Mutating a minibinder against HxsD

The target is the His-Xaa-Ser system protein HxsD from Pseudomonadota.

Target sequence, possibly a single domain of the protein: MSAQILTIHLNLKEGNLLLEALAECPFKSVFELIGSLNQQANDLFVTGIAANERQPFVFTESELSLAMQALSKMPYHRVNQLLTEINQQIHHQLNLHLAVVPTEHVDI

Starting binder sequence: SKEAEREAERLYQQIKASKDPQEVFRLGIKAWILLTDSGQPELALKFALRLIKRLKKKDTPENRFMVEQFSNLAVFSAKQIERLRNQ

Co-folded model of the target and the binder:
């Protein structure tokens, strides 16, 4: 299991779409991730938090990879916006590590 | 809405006819999400409890896992109902 933790901000509908995608997988391969996400949703969506307000869900790298694989198996029109959003959030976190390397000038 | 409730009932009838635990899980999750996303947490709670009762009729590892997951979803639905009452 990767030691890296990634935080992906999801609202309730986005979390439920991910849950639906995971439910399409053989559930023995995903049951721990499903349990984790359900527990996190119960902890995050408390009084005062609107359902459309994104909350910080945490994933290991392997969990996030599994989530992205599951979403990719869904009909594209249902998941394309969520896949784009998750990829943008991942890219943003990784770009903080790359901010000191000029991308235009790495010619090697 | 009434359309979400009708679709959830249709999915429940498919669950009753299924002998495949993977299909039961998929359809159950889909129905619960449909009721939740349409703003009907009372119906989502009722659906989850109804499915749990059915799953408990046969003690298999798959059914125990599903009971655990739908129990967690029922708790979420119950909390959602209370949040709406307190807002």
């Amino acid at each position: 299991m990767s030691a890296q933790i990634l935080t992906i901000h999801l609202n309730l509908k986005e979390g439920n779409l991910l849950l639906e995608a995971l439910a399409e997988c053989p559930f023995k391969s995903v049951f721990e991730l499903i349990g984790s996400l359900n527990q996190q949703a119960n902890d995050l969506f408390v009084t005062g938090i609107a359902a459309n307000e994104r909350q910080p869900f945490v994933f290991t790298e392997s969990e996030l990879s599994l989530a992205m694989q599951a979403l990719s198996k869904m009909p594209y029109h249902r998941v394309n916006q969520l896949l784009t959003e998750i990829n943008q959030q991942i890219h943003h976190q990784l770009n903080l590590h790359l901010a000191v390397v000029p991308t235009e000038h790495v010619d090697i | 809405s009434k359309e979400a409730e009708r679709e959830a009932e249709r999915l429940y009838q498919q669950i009753k006819a299924s002998k495949d635990p993977q299909e039961v899980f998929r359809l159950g999750i889909k129905a619960w999400i449909l009721l939740t996303d349409s703003g009907q947490p009372e119906l989502a709670l009722k659906f989850a409890l109804r499915l749990i009762k059915r799953l408990k009729k046969k003690d298999t590892p798959e059914n125990r896992f599903m009971v655990e997951q739908f129990s967690n979803l029922a708790v979420f639905s119950a909390k959602q109902i209370e949040r709406l009452r307190n807002q």

Every structure and outcome here is a computed prediction, and none has been confirmed by experiment.

What does the binder mutation K79G do? The candidate scores about level with the starting binder, which remains the working design. K79, in the binder's fourth helix, only grazes the target's N42, and glycine makes no lasting contact. The lysine appears to contribute little at this stage.

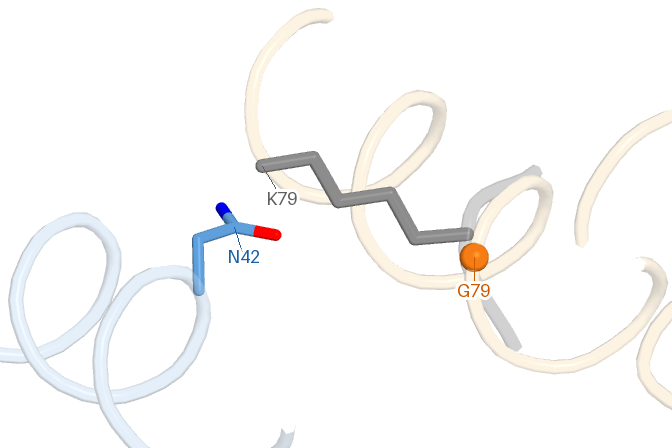
K79G beside the target's N42, with the old side chain in gray, the new one in orange and target residues in blue. Each close-up shows one of several predicted models, with close polar atoms joined by dashes; the text counts only contacts that most of the models share.

How does R26K, in the binder's second helix, compare? Predicted affinity is essentially unchanged, and R26 stays. Arginine lies against the target's E24 and forms a salt bridge with it, while lysine keeps the contact without the bridge. That ion pair seems dispensable, at least while a positive side chain remains near the glutamate.

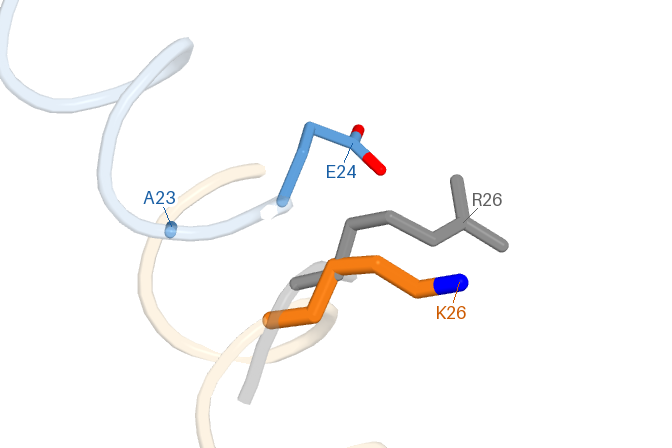
R26K with the target's A23 and E24.

What comes of T36S+D37E, further along the second helix? This candidate scores above the working design, and both mutations are carried forward. T36 brushes the target's N16, whereas the smaller serine has no steady contact. D37 and E37 each form a hydrogen bond with N16. Glutamate's extra length may make that bond easier to form, but the mutations arrive together and neither can take the credit alone.

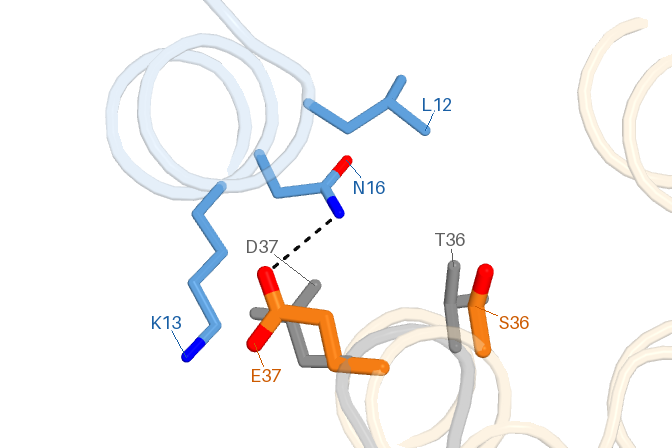
T36S+D37E with the target's L12, K13 and N16.

What happens with Q22R, near the start of the same helix? Predicted affinity is lower, so Q22 is kept. The glutamine forms hydrogen bonds to the backbone of the target's A23, C25 and F27 and rests against P26 and F27. Arginine loses those bonds and only skims P26 and F27. A glutamine amide can both donate and accept hydrogen bonds, which probably suits the exposed backbone of this turn better than a longer, charged side chain.

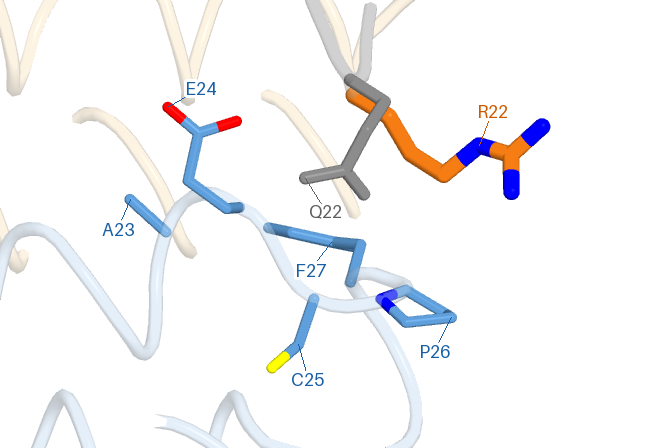
Q22R with the target's A23, E24, C25, P26 and F27.

How does Q69S, in the fourth helix, fare? It scores above the working design and takes its place. Q69 lies against the target's I34 and hydrogen bonds to N38, while serine only lightly touches either. The lost contacts do not explain a gain. One possibility is that a small side chain lets the binder's helix settle more comfortably against the target's.

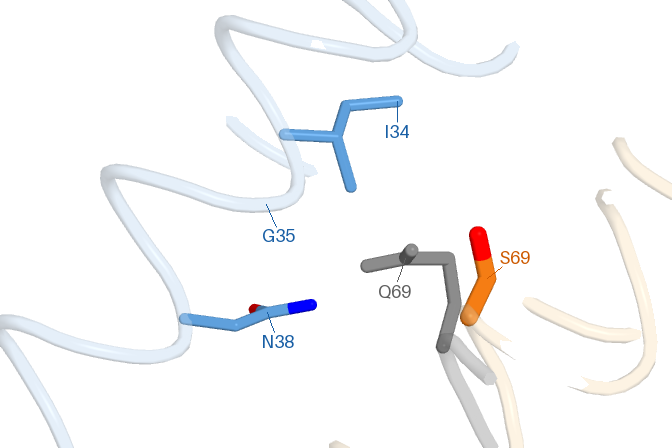
Q69S with the target's I34, G35 and N38.

What about Q22L+E37W, both in the second helix? The candidate scores far below the working design and is dropped. Beforehand, Q22 bonds to the target's backbone at A23, C25 and F27, and E37 bonds to the target's N16. Afterward, the binder cannot be placed reliably on the target, so its new contacts are unknown. Leucine's side chain cannot form hydrogen bonds, and tryptophan is much bulkier than glutamate, so either or both could be responsible.

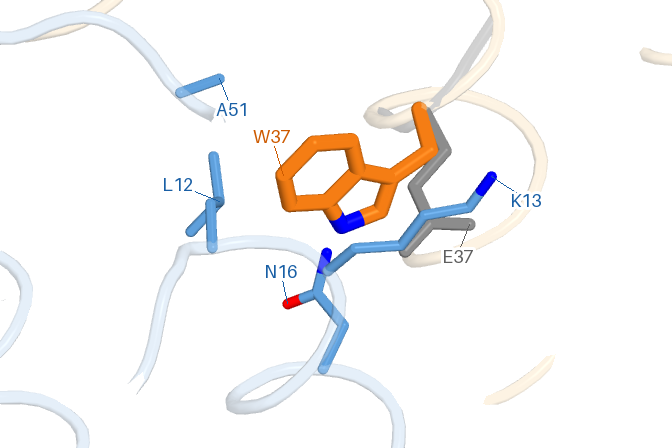
E37W with the target's L12, K13, N16 and A51, with the candidate overlaid on the earlier design's pose.

What is the effect of K79R? Predicted affinity is lower, and lysine stays. K79 has only a marginal contact with the target's N42, and arginine makes similarly faint contacts with N42 and D43. Such small differences do not account for the drop.

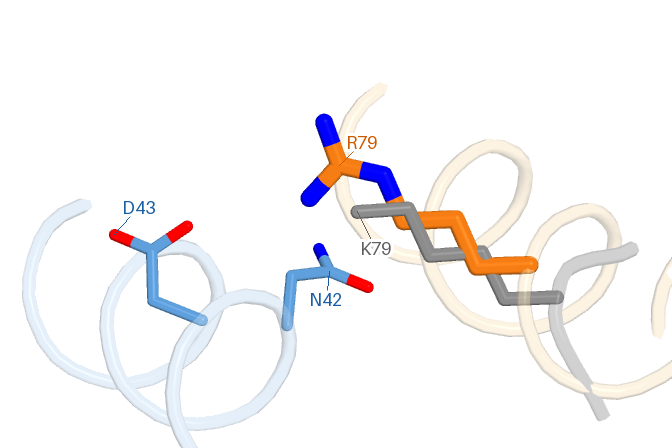
K79R with the target's N42 and D43.

Where does L73Y, in the fourth helix, leave the binder? Predicted affinity is higher, and Y73 joins the working design. Leucine hardly reaches the target's L19 and N38. Tyrosine rests against both and adds a hydrogen bond to N38. It likely suits this mixed surface because its ring can cover nonpolar atoms while its hydroxyl offers a partner to a polar amide.

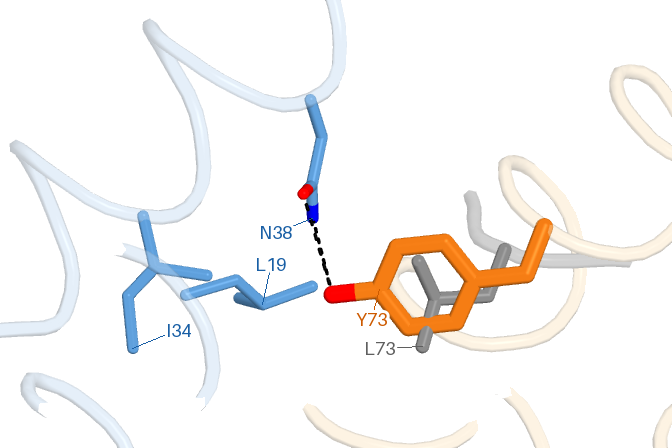
L73Y with the target's L19, I34 and N38.

And F76K, a helical turn further on? This candidate scores above the working design, and the mutation is kept. F76 lies across the target's L12, A41, N42 and F45. Lysine retains the L12 contact and forms a hydrogen bond to the target's N16, plausibly using its hydrocarbon stem for the first and its charged tip for the second.

Other contacts shift too. The binder's W32 now rests on the target's N16, S69 bonds to the target's N38, and Q22 settles against the target's P26. Meanwhile, Q22 loses its bond to the target's A23 backbone, and E37 loses its bond to N16. The gain may therefore come from a wider adjustment of the interface as well as from the lysine itself.

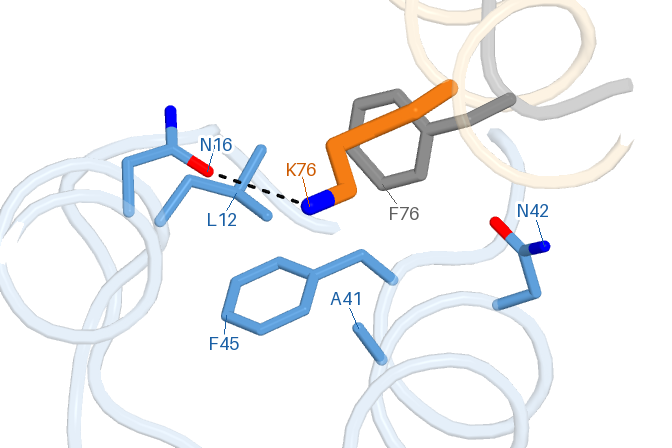
F76K with the target's L12, N16, A41, N42 and F45.

What follows from W32L, in the second helix? Predicted affinity is much lower, so W32 remains. Tryptophan lies against the target's N16, while leucine makes no lasting contact. In the fourth helix, S69 and Y73 lose their hydrogen bonds to the target's N38, and the binder's N72 loses its bond to the target's N42. The bonds from Q22 to A23 and from E37 to N16 return but evidently do not compensate. The large ring may help hold both binder helices in position against the target.

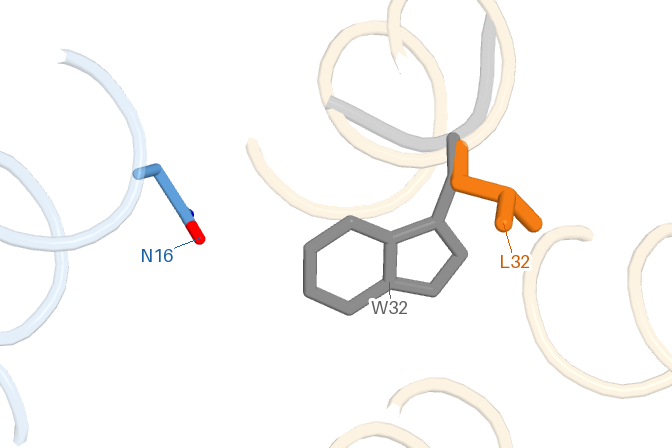
W32L with the target's N16.

How does R50K+S69Q turn out? It scores below the working design, and neither mutation is kept. Position 50, in the binder's third helix, makes no steady target contact with either side chain. At position 69, glutamine bonds to the target's N38 just as serine does. Elsewhere, E37 regains its bond to the target's N16, but the binder's F25, W32 and N72 lose their packing against the target's A23, N16 and N38, respectively. Crowding by glutamine would fit this pattern, though this candidate cannot separate the two mutations.

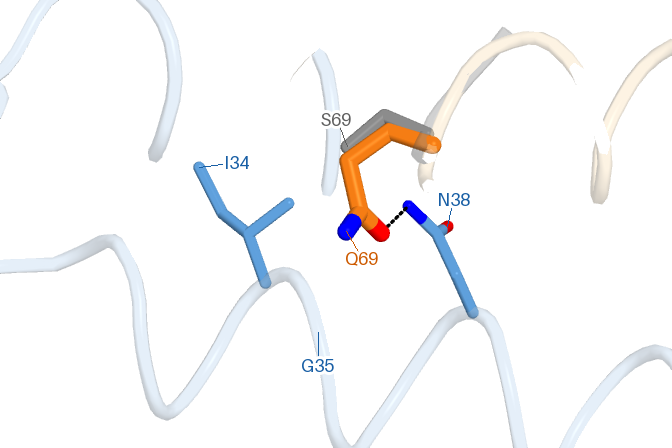
S69Q, from R50K+S69Q, with the target's I34, G35 and N38.

What does A4V+Q80E bring? Predicted affinity is lower, and the working design stands. Position 4, in the first helix, has no steady target contact before or after. Q80, in the fourth, grazes the target's A51, and glutamate loses that touch. The binder's W32 also comes away from the target's N16, K76 loses its bond to N16, and K79 leaves the target's V46, while the bonds from Q22 to A23 and from E37 to N16 reappear. The new negative charge might divert the nearby lysines, but an indirect effect of A4V cannot be excluded.

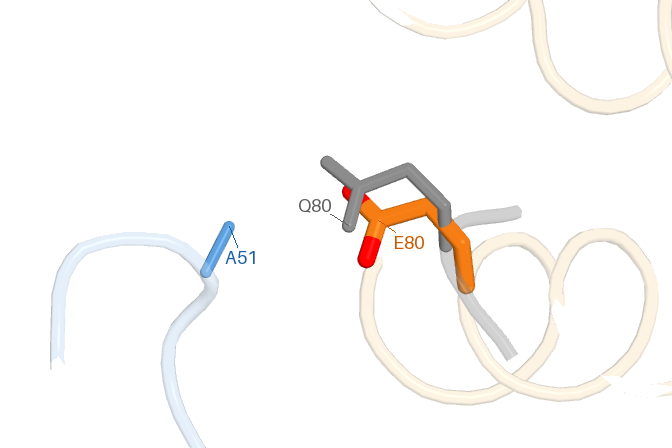
Q80E with the target's A51.

What happens when W32L+S69Q is tried as a pair? The candidate scores far below the working design and is set aside. Leucine again gives up tryptophan's contact with the target's N16. Q69 keeps the bond to the target's N38 and adds contact with I34, yet Y73 loses both its packing and its bond at N38, and the binder's N72 loses its bond to the target's N42. The result resembles W32L alone, so glutamine provides no evident rescue.

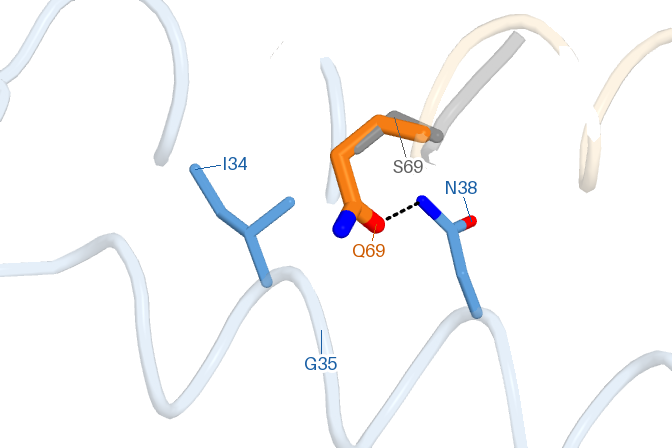
S69Q, from W32L+S69Q, with the target's I34, G35 and N38.

How does the binder respond to P61E, early in the fourth helix? The candidate scores about the same as the working design, which keeps P61. Proline has no steady target contact, and glutamate just brushes the target's F31. The bonds from Q22 to the target's A23 and from E37 to its N16 return without clear benefit. This position appears to lie at the edge of the interface.

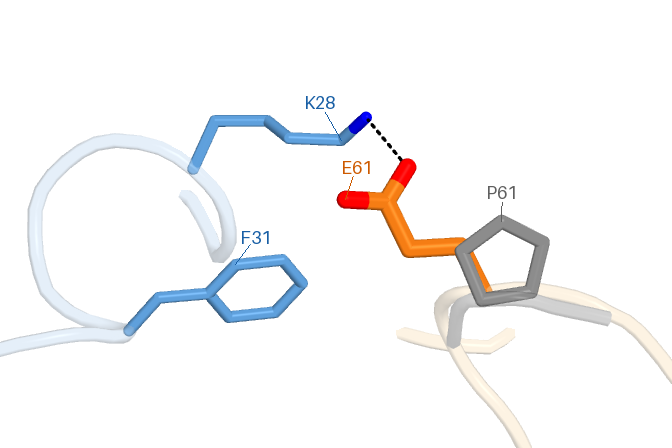
P61E with the target's K28 and F31.

What is the result of F25L+M66A? Predicted affinity is lower, and both original residues stay. F25, in the second helix, spans the target's A23, F27 and I34, while leucine reaches only F27. M66, in the fourth helix, also rests on F27, and alanine loses that contact. The binder's E62 comes off F27 as well, and Q22 loses its bond to the target's C25 backbone and its contact with P26. New contacts from E37 to the target's N16 and from F65 to its G35 do not make up the difference. The smaller side chains probably leave this hydrophobic patch poorly covered, though the share due to each is unknown.

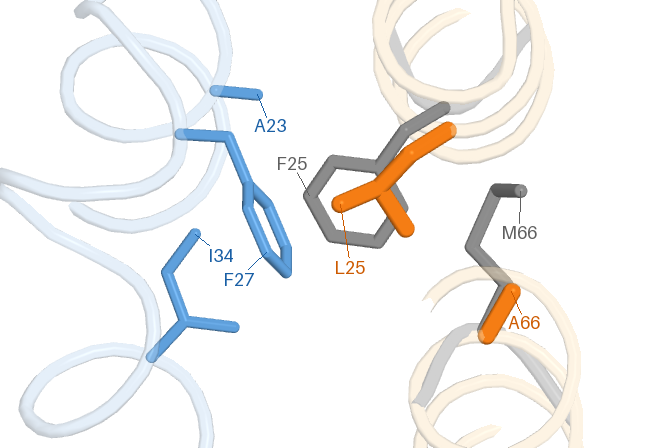
F25L+M66A with the target's A23, F27 and I34.

What does S69Q do on its own? It scores far below the working design, so serine is retained. Both side chains bond to the target's N38, so the presence of that bond cannot explain the gap. With glutamine, E37 regains its bond to the target's N16, but the binder's F25, W32 and V75 lose contact with the target's A23, N16 and N42, respectively. Every comparison at position 69 favors serine, suggesting that the longer side chain disturbs the fit elsewhere. The contacts do not show why the loss is milder alongside R50K.

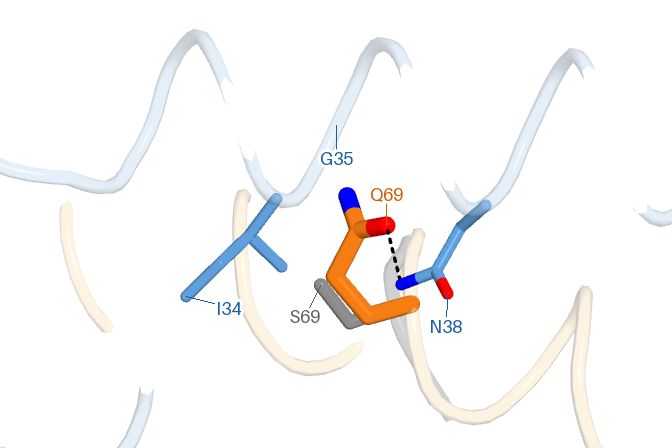
S69Q with the target's I34, G35 and N38.

The best design overall carries T36S+D37E+Q69S+L73Y+F76K. It scores far above the starting binder, and its interface is predicted with confidence.

Final sequence: SKEAEREAERLYQQIKASKDPQEVFRLGIKAWILLSESGQPELALKFALRLIKRLKKKDTPENRFMVESFSNYAVKSAKQIERLRNQ

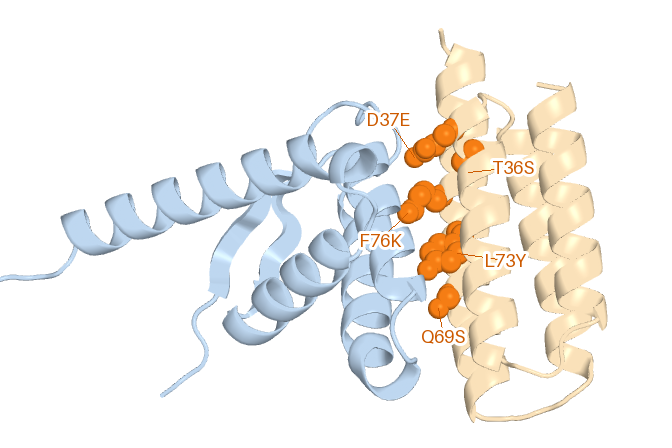
The whole final complex, with the target in pale blue, the binder in pale orange and the side chains that differ from the start as orange spheres.

What, then, does this target want from a binder? The predictions favor an interface carried by the binder's second and fourth helices. Around the target's A23, F27 and I34, they favor glutamine at binder position 22 to bond with the exposed backbone, beside large hydrophobic side chains such as F25 and M66, which are tested only together. The binder's I29, I33 and F65 extend the packing, and its N72 and R83 add hydrogen bonds, though none of these is mutated.

Around the target's N16 and N38, the predictions favor a large aromatic tryptophan at binder position 32, a small serine at 69, and side chains that can both pack and hydrogen bond at 73 and 76, here tyrosine and lysine. S36 and E37 are favored as a pair. The single mutations to avoid are W32L and S69Q above all, followed by Q22R and K79R. The pairs F25L+M66A, A4V+Q80E and especially Q22L+E37W also lower predicted affinity. Across the interface, the predictions seem to favor side chains that let their neighbors fit well, even when that means giving up contacts of their own.